A minibinder against Sm D2, substitution by substitution

The starting design is a 70-residue minibinder that lays a strand and a helix against small nuclear ribonucleoprotein Sm D2 from darkling beetles (Tenebrionidae). Every structure and outcome here is a computed prediction, with no binding measurements behind it.

Target sequence: MALTKPKSEMTAEELQMREEEEFNTGPLSVLTQSVKNNTQVLINCRNNKKLLGRVKAFDRHCNIVLENVKEMWTELPRPGKGKKKAKPVNKDRFISKMFLRGDAVIIVVRNPLATAS

Starting binder: GLLINLPGGFTLVLFRRPRSDAERREFLREAADLLRIYIRIVMEARGDYSEERFERFMREAREELRRGLQ

Structure prediction before any mutation:
Amino acid sequence: MALTKPKSEMTAEELQMREEEEFNTGPLSVLTQSVKNNTQVLINCRNNKKLLGRVKAFDRHCNIVLENVKEMWTELPRPGKGKKKAKPVNKDRFISKMFLRGDAVIIVVRNPLATAS
Amino acid sequence: GLLINLPGGFTLVLFRRPRSDAERREFLREAADLLRIYIRIVMEARGDYSEERFERFMREAREELRRGLQ
């Protein structure tokens, strides 16, 4: 295999092709496949929320536009009254479209089955 | 990042590699919790949920996660 030349020596077309290969073969490929195949991803975020949605667009820094998002999280009520042990409460809400910063993304899971149409 | 292929054709990506055994355990726990949610949604949508199928998926998935996080 030939060594990859430095970016400073690449044409715009060469840079574009290198970026495309990165999106198809690297960790970001799960996002590429979600856009390409209209499949959902489930994302674990740094704020302890989970997002189930379709990827509309993303970039190399993992900034993501999501659509038809089910946002899910768990709240732990305070056990201050002593009546019973705190029980987790599962919460969710629907978000039609949202922007997610790449630095908030911890884990992405993709299912191969299409969920739209 | 770290890409792990899972049963049923699921793919999981961890964007920051764990740097210690403690981080590896935490990521394994978080990934398993996430998969538990997702596979249940998928199995219920397909109408083929059973406790046996769910537990088998999770057992196999945890094995793949542990291997990939090593």
């Amino acid at each position: 295999m030939a060594l990859t030349k430095p970016k400073s020596e690449m044409t715009a077309e060469e840079l574009q092709m290198r970026e495309e290969e990165e999106f198809n073969t690297g960790p970001l490929s799960v996002l590429t496949q979600s856009v390409k195949n209209n499949t959902q991803v489930l994302i674990n975020c740094r704020n302890n929320k989970k997002l189930l949605g379709r990827v509309k667009a993303f970039d190399r820094h993992c900034n993501i536009v999501l659509e038809n998002v089910k946002e899910m999280w768990t709240e732990l009520p305070r056990p201050g009254k002593g009546k019973k042990k705190a029980k987790p409460v599962n919460k969710d809400r629907f978000i039609s479209k949202m922007f997610l910063r790449g630095d908030a993304v911890i884990i992405v899971v993709r299912n191969p089955l299409a969920t739209a149409s | 990042g770290l890409l792990i292929n899972l049963p049923g054709g699921f793919t999981l990506v961890l964007f920051r590699r764990p740097r210690s055994d403690a981080e590896r355990r935490e990521f394994l726990r978080e990934a398993a919790d996430l998969l538990r949610i997702y596979i249940r949604i998928v199995m219920e949508a397909r109408g083929d949920y059973s406790e046996e199928r769910f537990e088998r998926f999770m057992r196999e998935a945890r094995e793949e996660l542990r291997r990939g996080l090593q």

The binder's second strand pairs with a target strand, with backbone hydrogen bonds running from binder Thr11, Val13 and Phe15 to target Arg110, Val108 and Ile106, respectively. Phe15, in the loop just past the strand, rests among target Pro27, Leu28, Cys62, Val105 and Val108. From the binder's first helix, Leu34, Ile37 and Tyr38 cover a patch around target Leu42.

Below, residues belong to the binder unless marked as the target's. Each mutant is built on and compared with the reference, the best design so far, and its substitutions are kept only if it improves on that design.

1. With Phe15Leu, Ala31Leu and Tyr38Val, predicted affinity stands far below that of the reference. The mutant has no reliable placement, so its contacts cannot be read. Phe15 and Tyr38 both cover broad surfaces in the reference, and smaller side chains plausibly leave gaps, though Ala31Leu may also contribute.

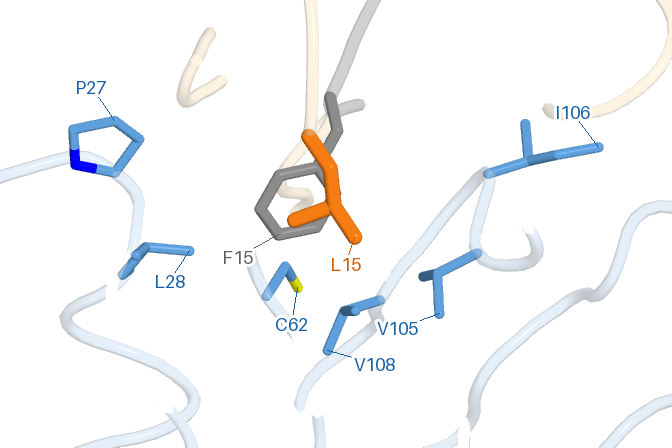
Phe15Leu near target Pro27, Leu28, Cys62 and Val108, with the old side chain gray, the new one orange and target residues blue. The close-ups each come from a single predicted structure, whose polar contacts are dashed; only those that persist from model to model count as bonds in the text.

2. Given Gly9Trp, Leu34Arg and Ile41Leu, the binder is predicted to bind much less readily. No dependable complex emerges. Leu34 lies against target Lys50 and several aliphatic residues, so an arginine there could bring charge repulsion into a largely greasy site.

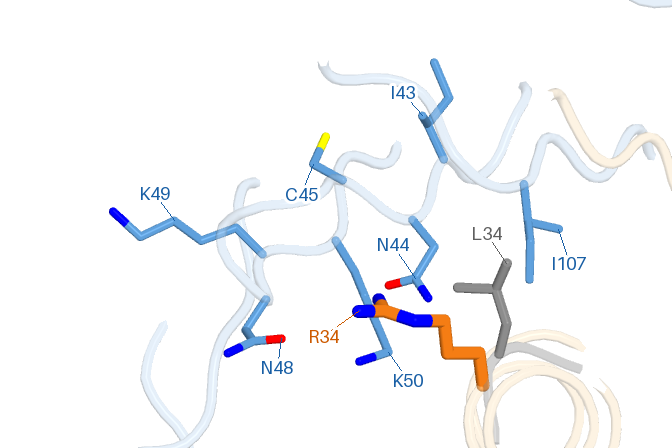
Leu34Arg, overlaid on the earlier design's pose, near target Asn44, Lys50 and Ile107.

3. Relative to the reference, Thr11Ser, Leu12Met and Leu34Asp seem to disfavor complex formation in the model. Ser11 keeps its backbone bond but loses target Val30, while Met12 preserves leucine's contacts. Asp34 forms a hydrogen bond with target Asn44 and a salt bridge with target Lys50, but gives up target Leu42, Ile107 and Val109. The polar gains may not repay the lost packing.

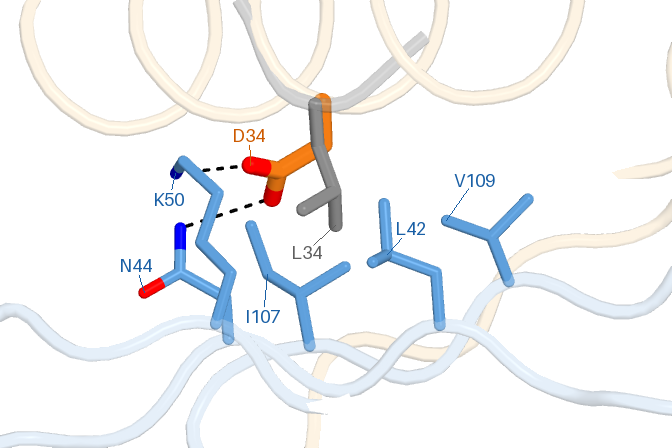
Leu34Asp among target Leu42, Asn44, Lys50, Ile107 and Val109.

4. After Phe15Gln, Leu34Ile and Leu35Ile, computed affinity falls well short of the reference's. Gln15 retains the backbone bond but leaves target Pro27, Leu28, Val105 and Val108, as might be expected of a polar side chain in a hydrophobic pocket. Ile34 keeps most of leucine's neighbors, while Ile35 no longer holds target Val109.

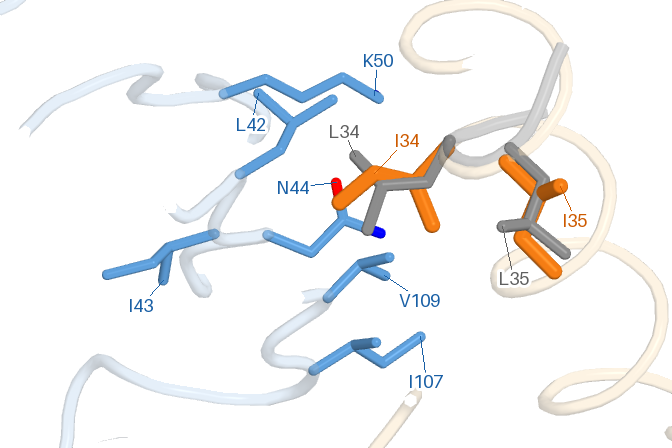
Leu34Ile and Leu35Ile near target Leu42, Asn44, Lys50 and Val109.

5. Carrying Val13Ile, Leu14Val and Phe15Ile, the binder is expected to bind far less readily. The strand pairing slips by one residue: Ile13 bonds to target Ile107 instead of Val108, and Ile15 to target Val105 instead of Ile106. Val14 loses leucine's packing on target Ile106. All three replacements are hydrophobic, which suggests that shape also matters along this strand.

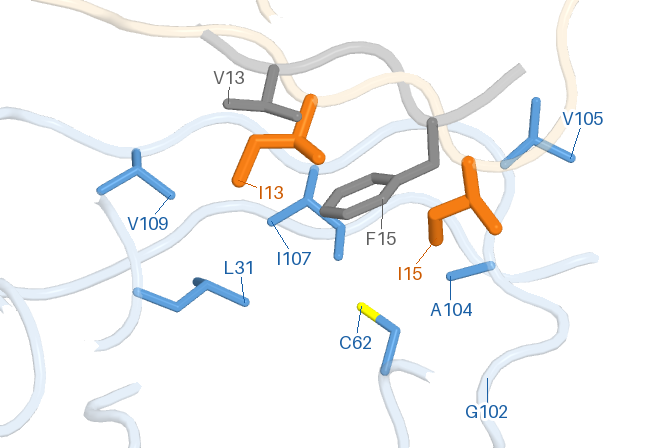
Val13Ile and Phe15Ile with target Leu31, Cys62, Ala104, Val105 and Ile107.

6. Against the reference, Gly8Glu, Gly9Asn and Phe10Tyr are predicted to favor complex formation. Where the glycines only graze the target, Glu8 makes a backbone hydrogen bond to target Asn111 and Asn9 rests on target Pro112. Tyr10 stays against target Asn111. Tyr38 also reaches target Val41 and Ala114, although Leu12 and Leu35 loosen from target Val109. Replacing flexible glycines may steady the turn, but no single substitution can be credited. This mutant becomes the reference.

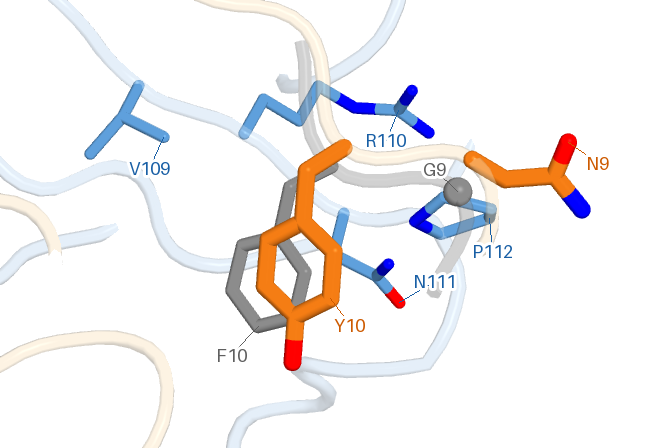
Phe10Tyr and Gly9Asn beside target Arg110, Asn111 and Pro112.

7. Modelled affinity after Leu12Gln, Leu35Ile and Arg46Asn lies far below the reference's. Gln12 moves from target Ile107 to target Ile106 and Val108, Ile35 remains marginal, and Asn46 lets go of target Leu113. The backbone bonds from Glu8 and Phe15 also vanish, suggesting a disturbance along the whole strand.

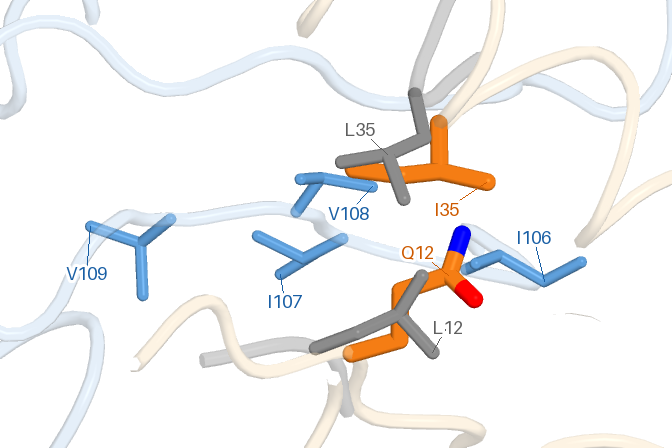
Leu12Gln and Leu35Ile near the target strand from Ile106 to Val109.

8. With Leu12Met, Glu30Met and Leu34Asp, the binder is predicted to bind about as before. Met12 adds target Val109, and Met30 settles on target Ile106, which glutamate only brushes. Asp34 again engages target Asn44 and Lys50, this time keeping target Leu42 while leaving target Ile107 and Val109. Gains and losses may cancel, and the reference stays.

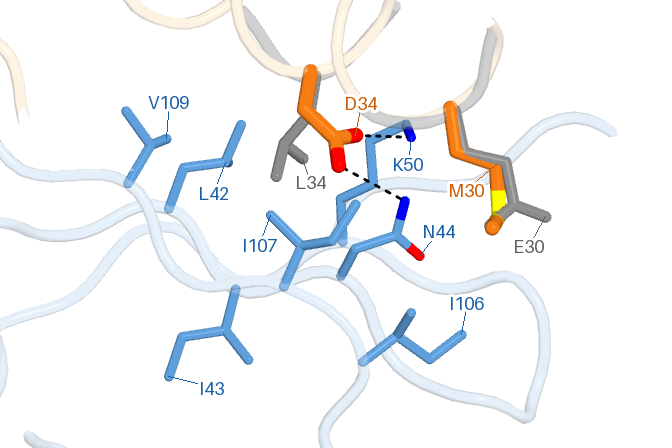
Leu34Asp and Glu30Met with target Leu42, Asn44, Lys50 and Ile106.

9. Relative to the reference, Tyr10Phe, Leu35Phe and Ile41Leu seem to weigh heavily against the modelled complex. The binding position becomes uncertain. Phe10 is compatible with the starting pose, so suspicion leans toward the bulkier Phe35 or the reshaping of Ile41, which lies on target Leu52.

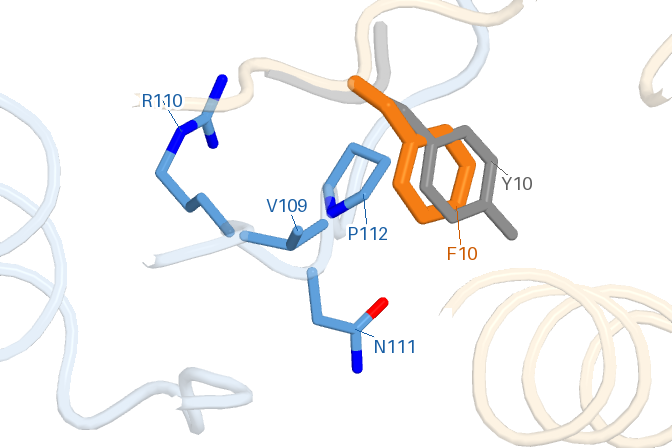
Tyr10Phe near target Val109, Arg110, Asn111 and Pro112.

10. Predicted affinity after Asn9Phe, Val13Ile and Phe15Leu is much lower than the reference's. No trustworthy arrangement is found. All three positions touch the target in the reference, with Val13 against target Pro27 and Val30 and Phe15 in the adjoining pocket. Enlarging one of that pair while shrinking the other could spoil the fit.

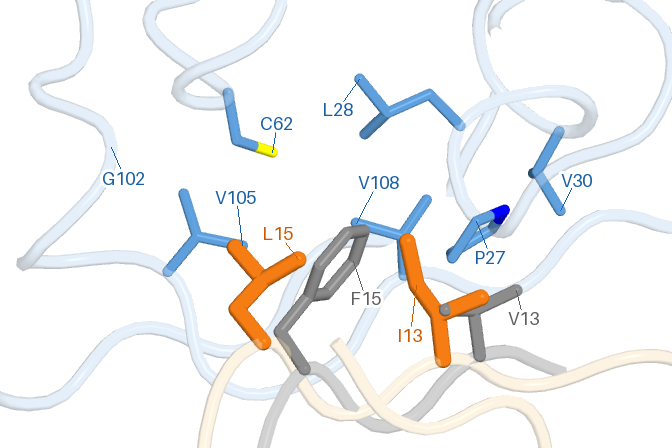
Phe15Leu and Val13Ile near target Pro27, Leu28, Val30, Cys62 and Val108.

11. Given Phe27Leu, Glu30Phe and Ile37Leu, the binder is expected to bind less readily. Positions 27 and 30 still only skim the target, and Leu37 keeps isoleucine's contacts with target Leu42, Lys50 and Met72. Tyr38 loses target Val41 and a hydrogen bond to the target Asn111 backbone, but Leu12 and Leu35 regain target Val109. These mixed changes do not clearly explain the decline.

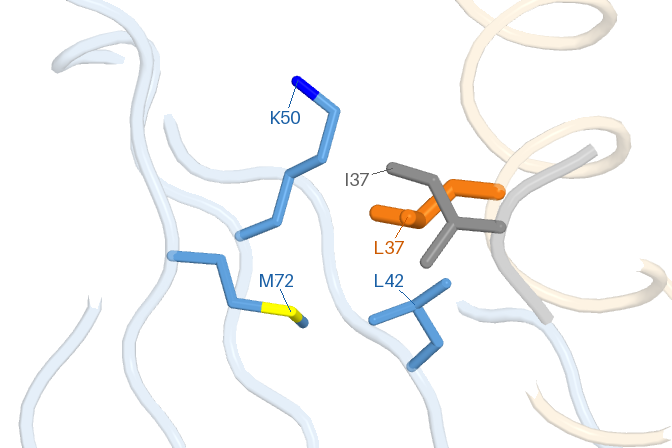
Ile37Leu against target Leu42, Lys50 and Met72.

12. Compared with the reference, Asn9Gln, Tyr10Asp and Leu34Arg are predicted to strongly disfavor complex formation. The model cannot place the binder with confidence. Arginine at 34 again accompanies a steep drop, consistent with repulsion from target Lys50, though removing the Tyr10 ring from target Asn111 could matter as much.

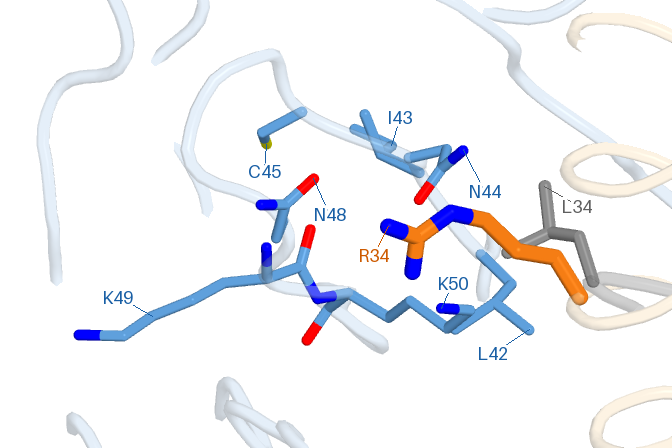
Leu34Arg, superimposed on the earlier design's pose, near target Leu42, Asn44 and Lys50.

13. Computed affinity after Phe27Tyr, Glu30Met and Leu34Asp stands above the reference's. Tyr27 and Met30 both press on target Ile106, which their predecessors hardly reach. Asp34 pairs with target Asn44 and Lys50 while retaining target Leu42. Leu12 recovers target Val109, Phe15 adds packing on target Ile106, and Arg16 bonds to the target Val105 backbone. Mutant 8 differs only in having Met12 and Phe27, so the advantage presumably lies with Tyr27, Leu12 or both. This mutant becomes the reference.

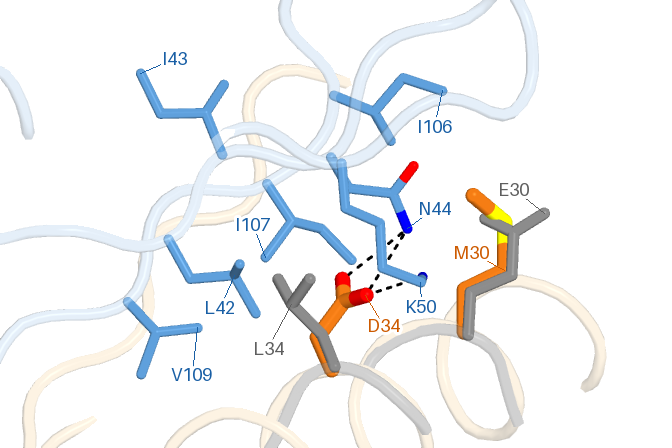
Leu34Asp and Glu30Met near target Leu42, Asn44, Lys50 and Ile106.

14. With Leu12Ser, Phe15Glu and Ala31Phe, the binder is predicted to bind much less readily. It finds no convincing position. Ser12 is probably too small and polar to cover target Ile107 and Val109, Glu15 would put a charge in the hydrophobic pocket, and Phe31 may crowd target Ile107.

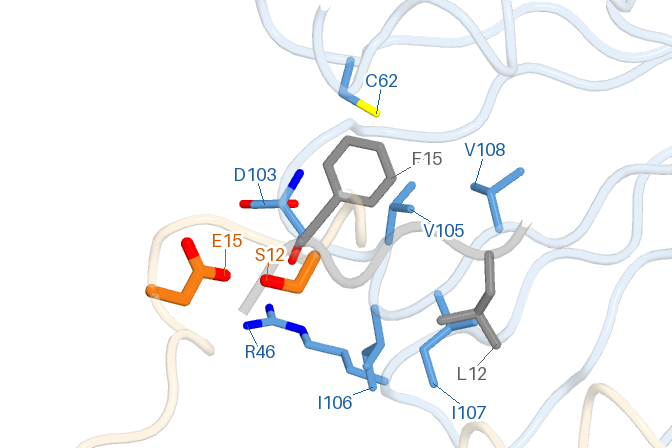
Phe15Glu and Leu12Ser, overlaid on the earlier design's pose, near target Cys62, Val105, Ile107 and Val108.

15. Relative to the reference, Asn9Arg, Phe15Ala and Arg46Asn seem to sharply disfavor the predicted complex. Ala15 still contacts target Ile106 and keeps its backbone bond, but abandons target Leu28, Cys62, Val105 and Val108. Arg9 and Asn46 make only glancing contacts, and Glu8, Tyr10 and Leu14 lose their partners. Backbone pairing apparently cannot make up for so much missing contact.

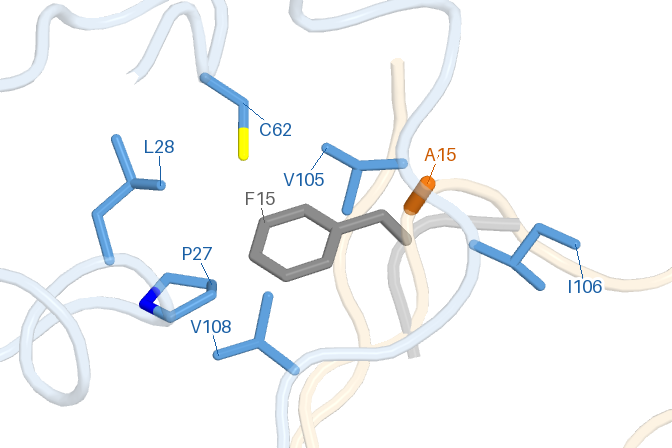
Phe15Ala beside target Pro27, Leu28, Cys62, Val105, Ile106 and Val108.

16. After Thr11Leu, Ile41Met and Arg46Tyr, predicted affinity sits far beneath the reference's. No reliable complex is available to inspect. In the reference, Thr11 pairs with the target Arg110 backbone, Ile41 meets target Leu52 and Arg46 meets target Leu113. Which change does the damage is unresolved.

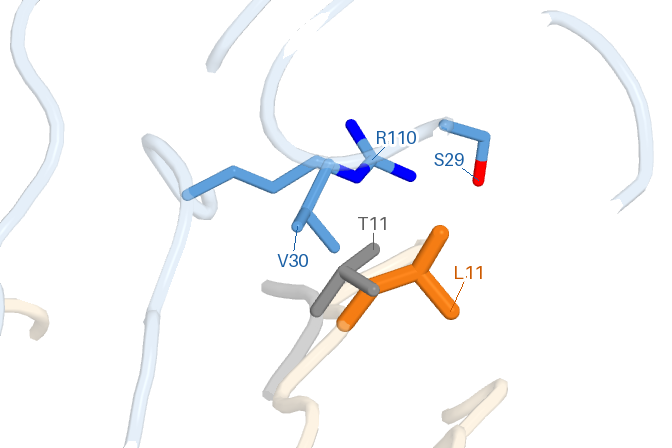
Thr11Leu near target Ser29, Val30 and Arg110.

17. Carrying Leu12Arg, Phe15Tyr and Tyr27Glu, the binder is expected to bind far less readily. Its placement is unresolved. Arg12 and Glu27 would bring charges to target Ile107 and Ile106, respectively, while Tyr15 would add a hydroxyl to the pocket. Each could carry a cost for burying a polar group.

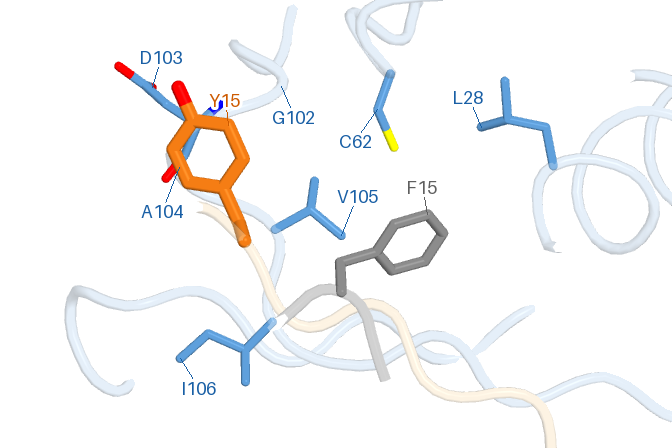
Phe15Tyr, laid onto the earlier design's pose, near target Leu28, Cys62, Asp103 and Val105.

18. Against the reference, Glu8Lys, Ala31Thr and Arg46Val are predicted to greatly hinder complex formation. No pose can be trusted, and the old contacts explain little: Glu8 makes a backbone bond and Ala31 scarcely meets the target. Losing Arg46's contact with target Leu113 is one candidate, and altered packing within the binder is another.

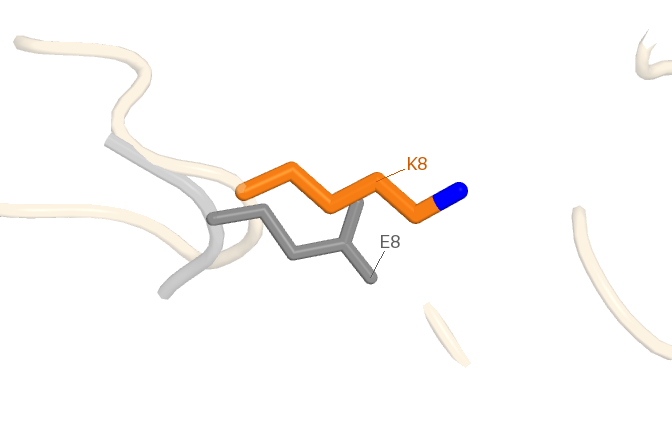
Glu8Lys, with no target residue close enough to be drawn.

19. Modelled affinity after Leu3Tyr, Phe15Ala and Arg46Leu is far below the reference's. The binder has no well-defined position. Leu3 is peripheral in the reference, so the likelier causes are the emptied Phe15 pocket and the loss of Arg46, the same two positions altered in mutant 15.

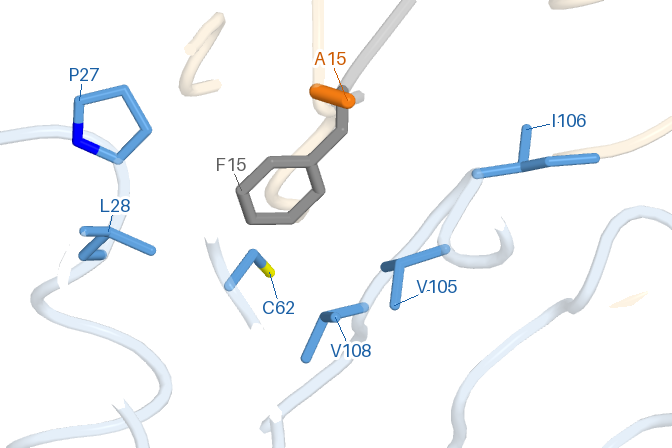
Phe15Ala, superimposed on the earlier design's pose, near target Pro27, Leu28, Cys62 and Val108.

The best design overall is mutant 13, which carries Gly8Glu, Gly9Asn, Phe10Tyr, Phe27Tyr, Glu30Met and Leu34Asp. Its interface is confidently modelled, and it is predicted to bind far better than the starting design.

Final binder: GLLINLPENYTLVLFRRPRSDAERREYLRMAADDLRIYIRIVMEARGDYSEERFERFMREAREELRRGLQ

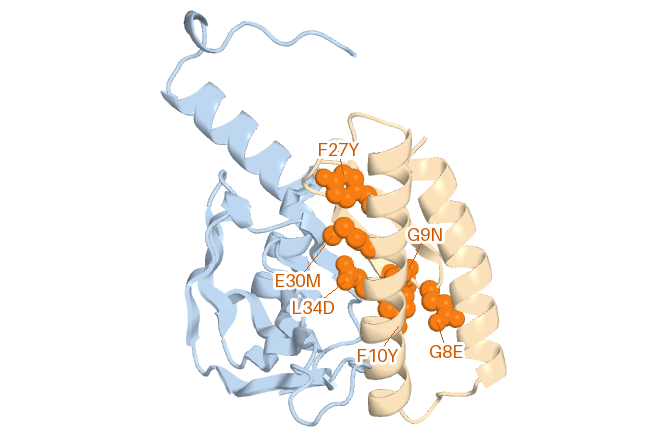
The whole final complex, with the target pale blue, the binder pale orange and side chains that differ from the start as orange spheres.

For this target, the predictions favor a strand paired in register, from Thr11 to Phe15, with target Arg110 to Ile106. They favor nonpolar side chains at 12 to 14 and phenylalanine at 15, filling the pocket around target Leu28, Cys62, Val105 and Val108. Every mutant lacking Phe15 fares far worse, although no substitution here is tested alone. In the turn, Glu8, Asn9 and Tyr10 are favored as a set beside target Asn111 and Pro112.

On the helix, the favored arrangement puts Tyr27 and Met30 on target Ile106, Ile37 on target Leu42 and Lys50, and the broad Tyr38 ring between target Leu42 and Asn111. Ile41 and Arg46 extend the interface to target Leu52 and Leu113, and every mutant that alters either drops steeply. Asp34 complements target Asn44 and Lys50, but it appears in worse, level and better mutants, so its value seems to depend on the surrounding packing. The predictions argue against a positive charge at 34, polar side chains at 12, added bulk at 31 and any replacement of Phe15 tried here.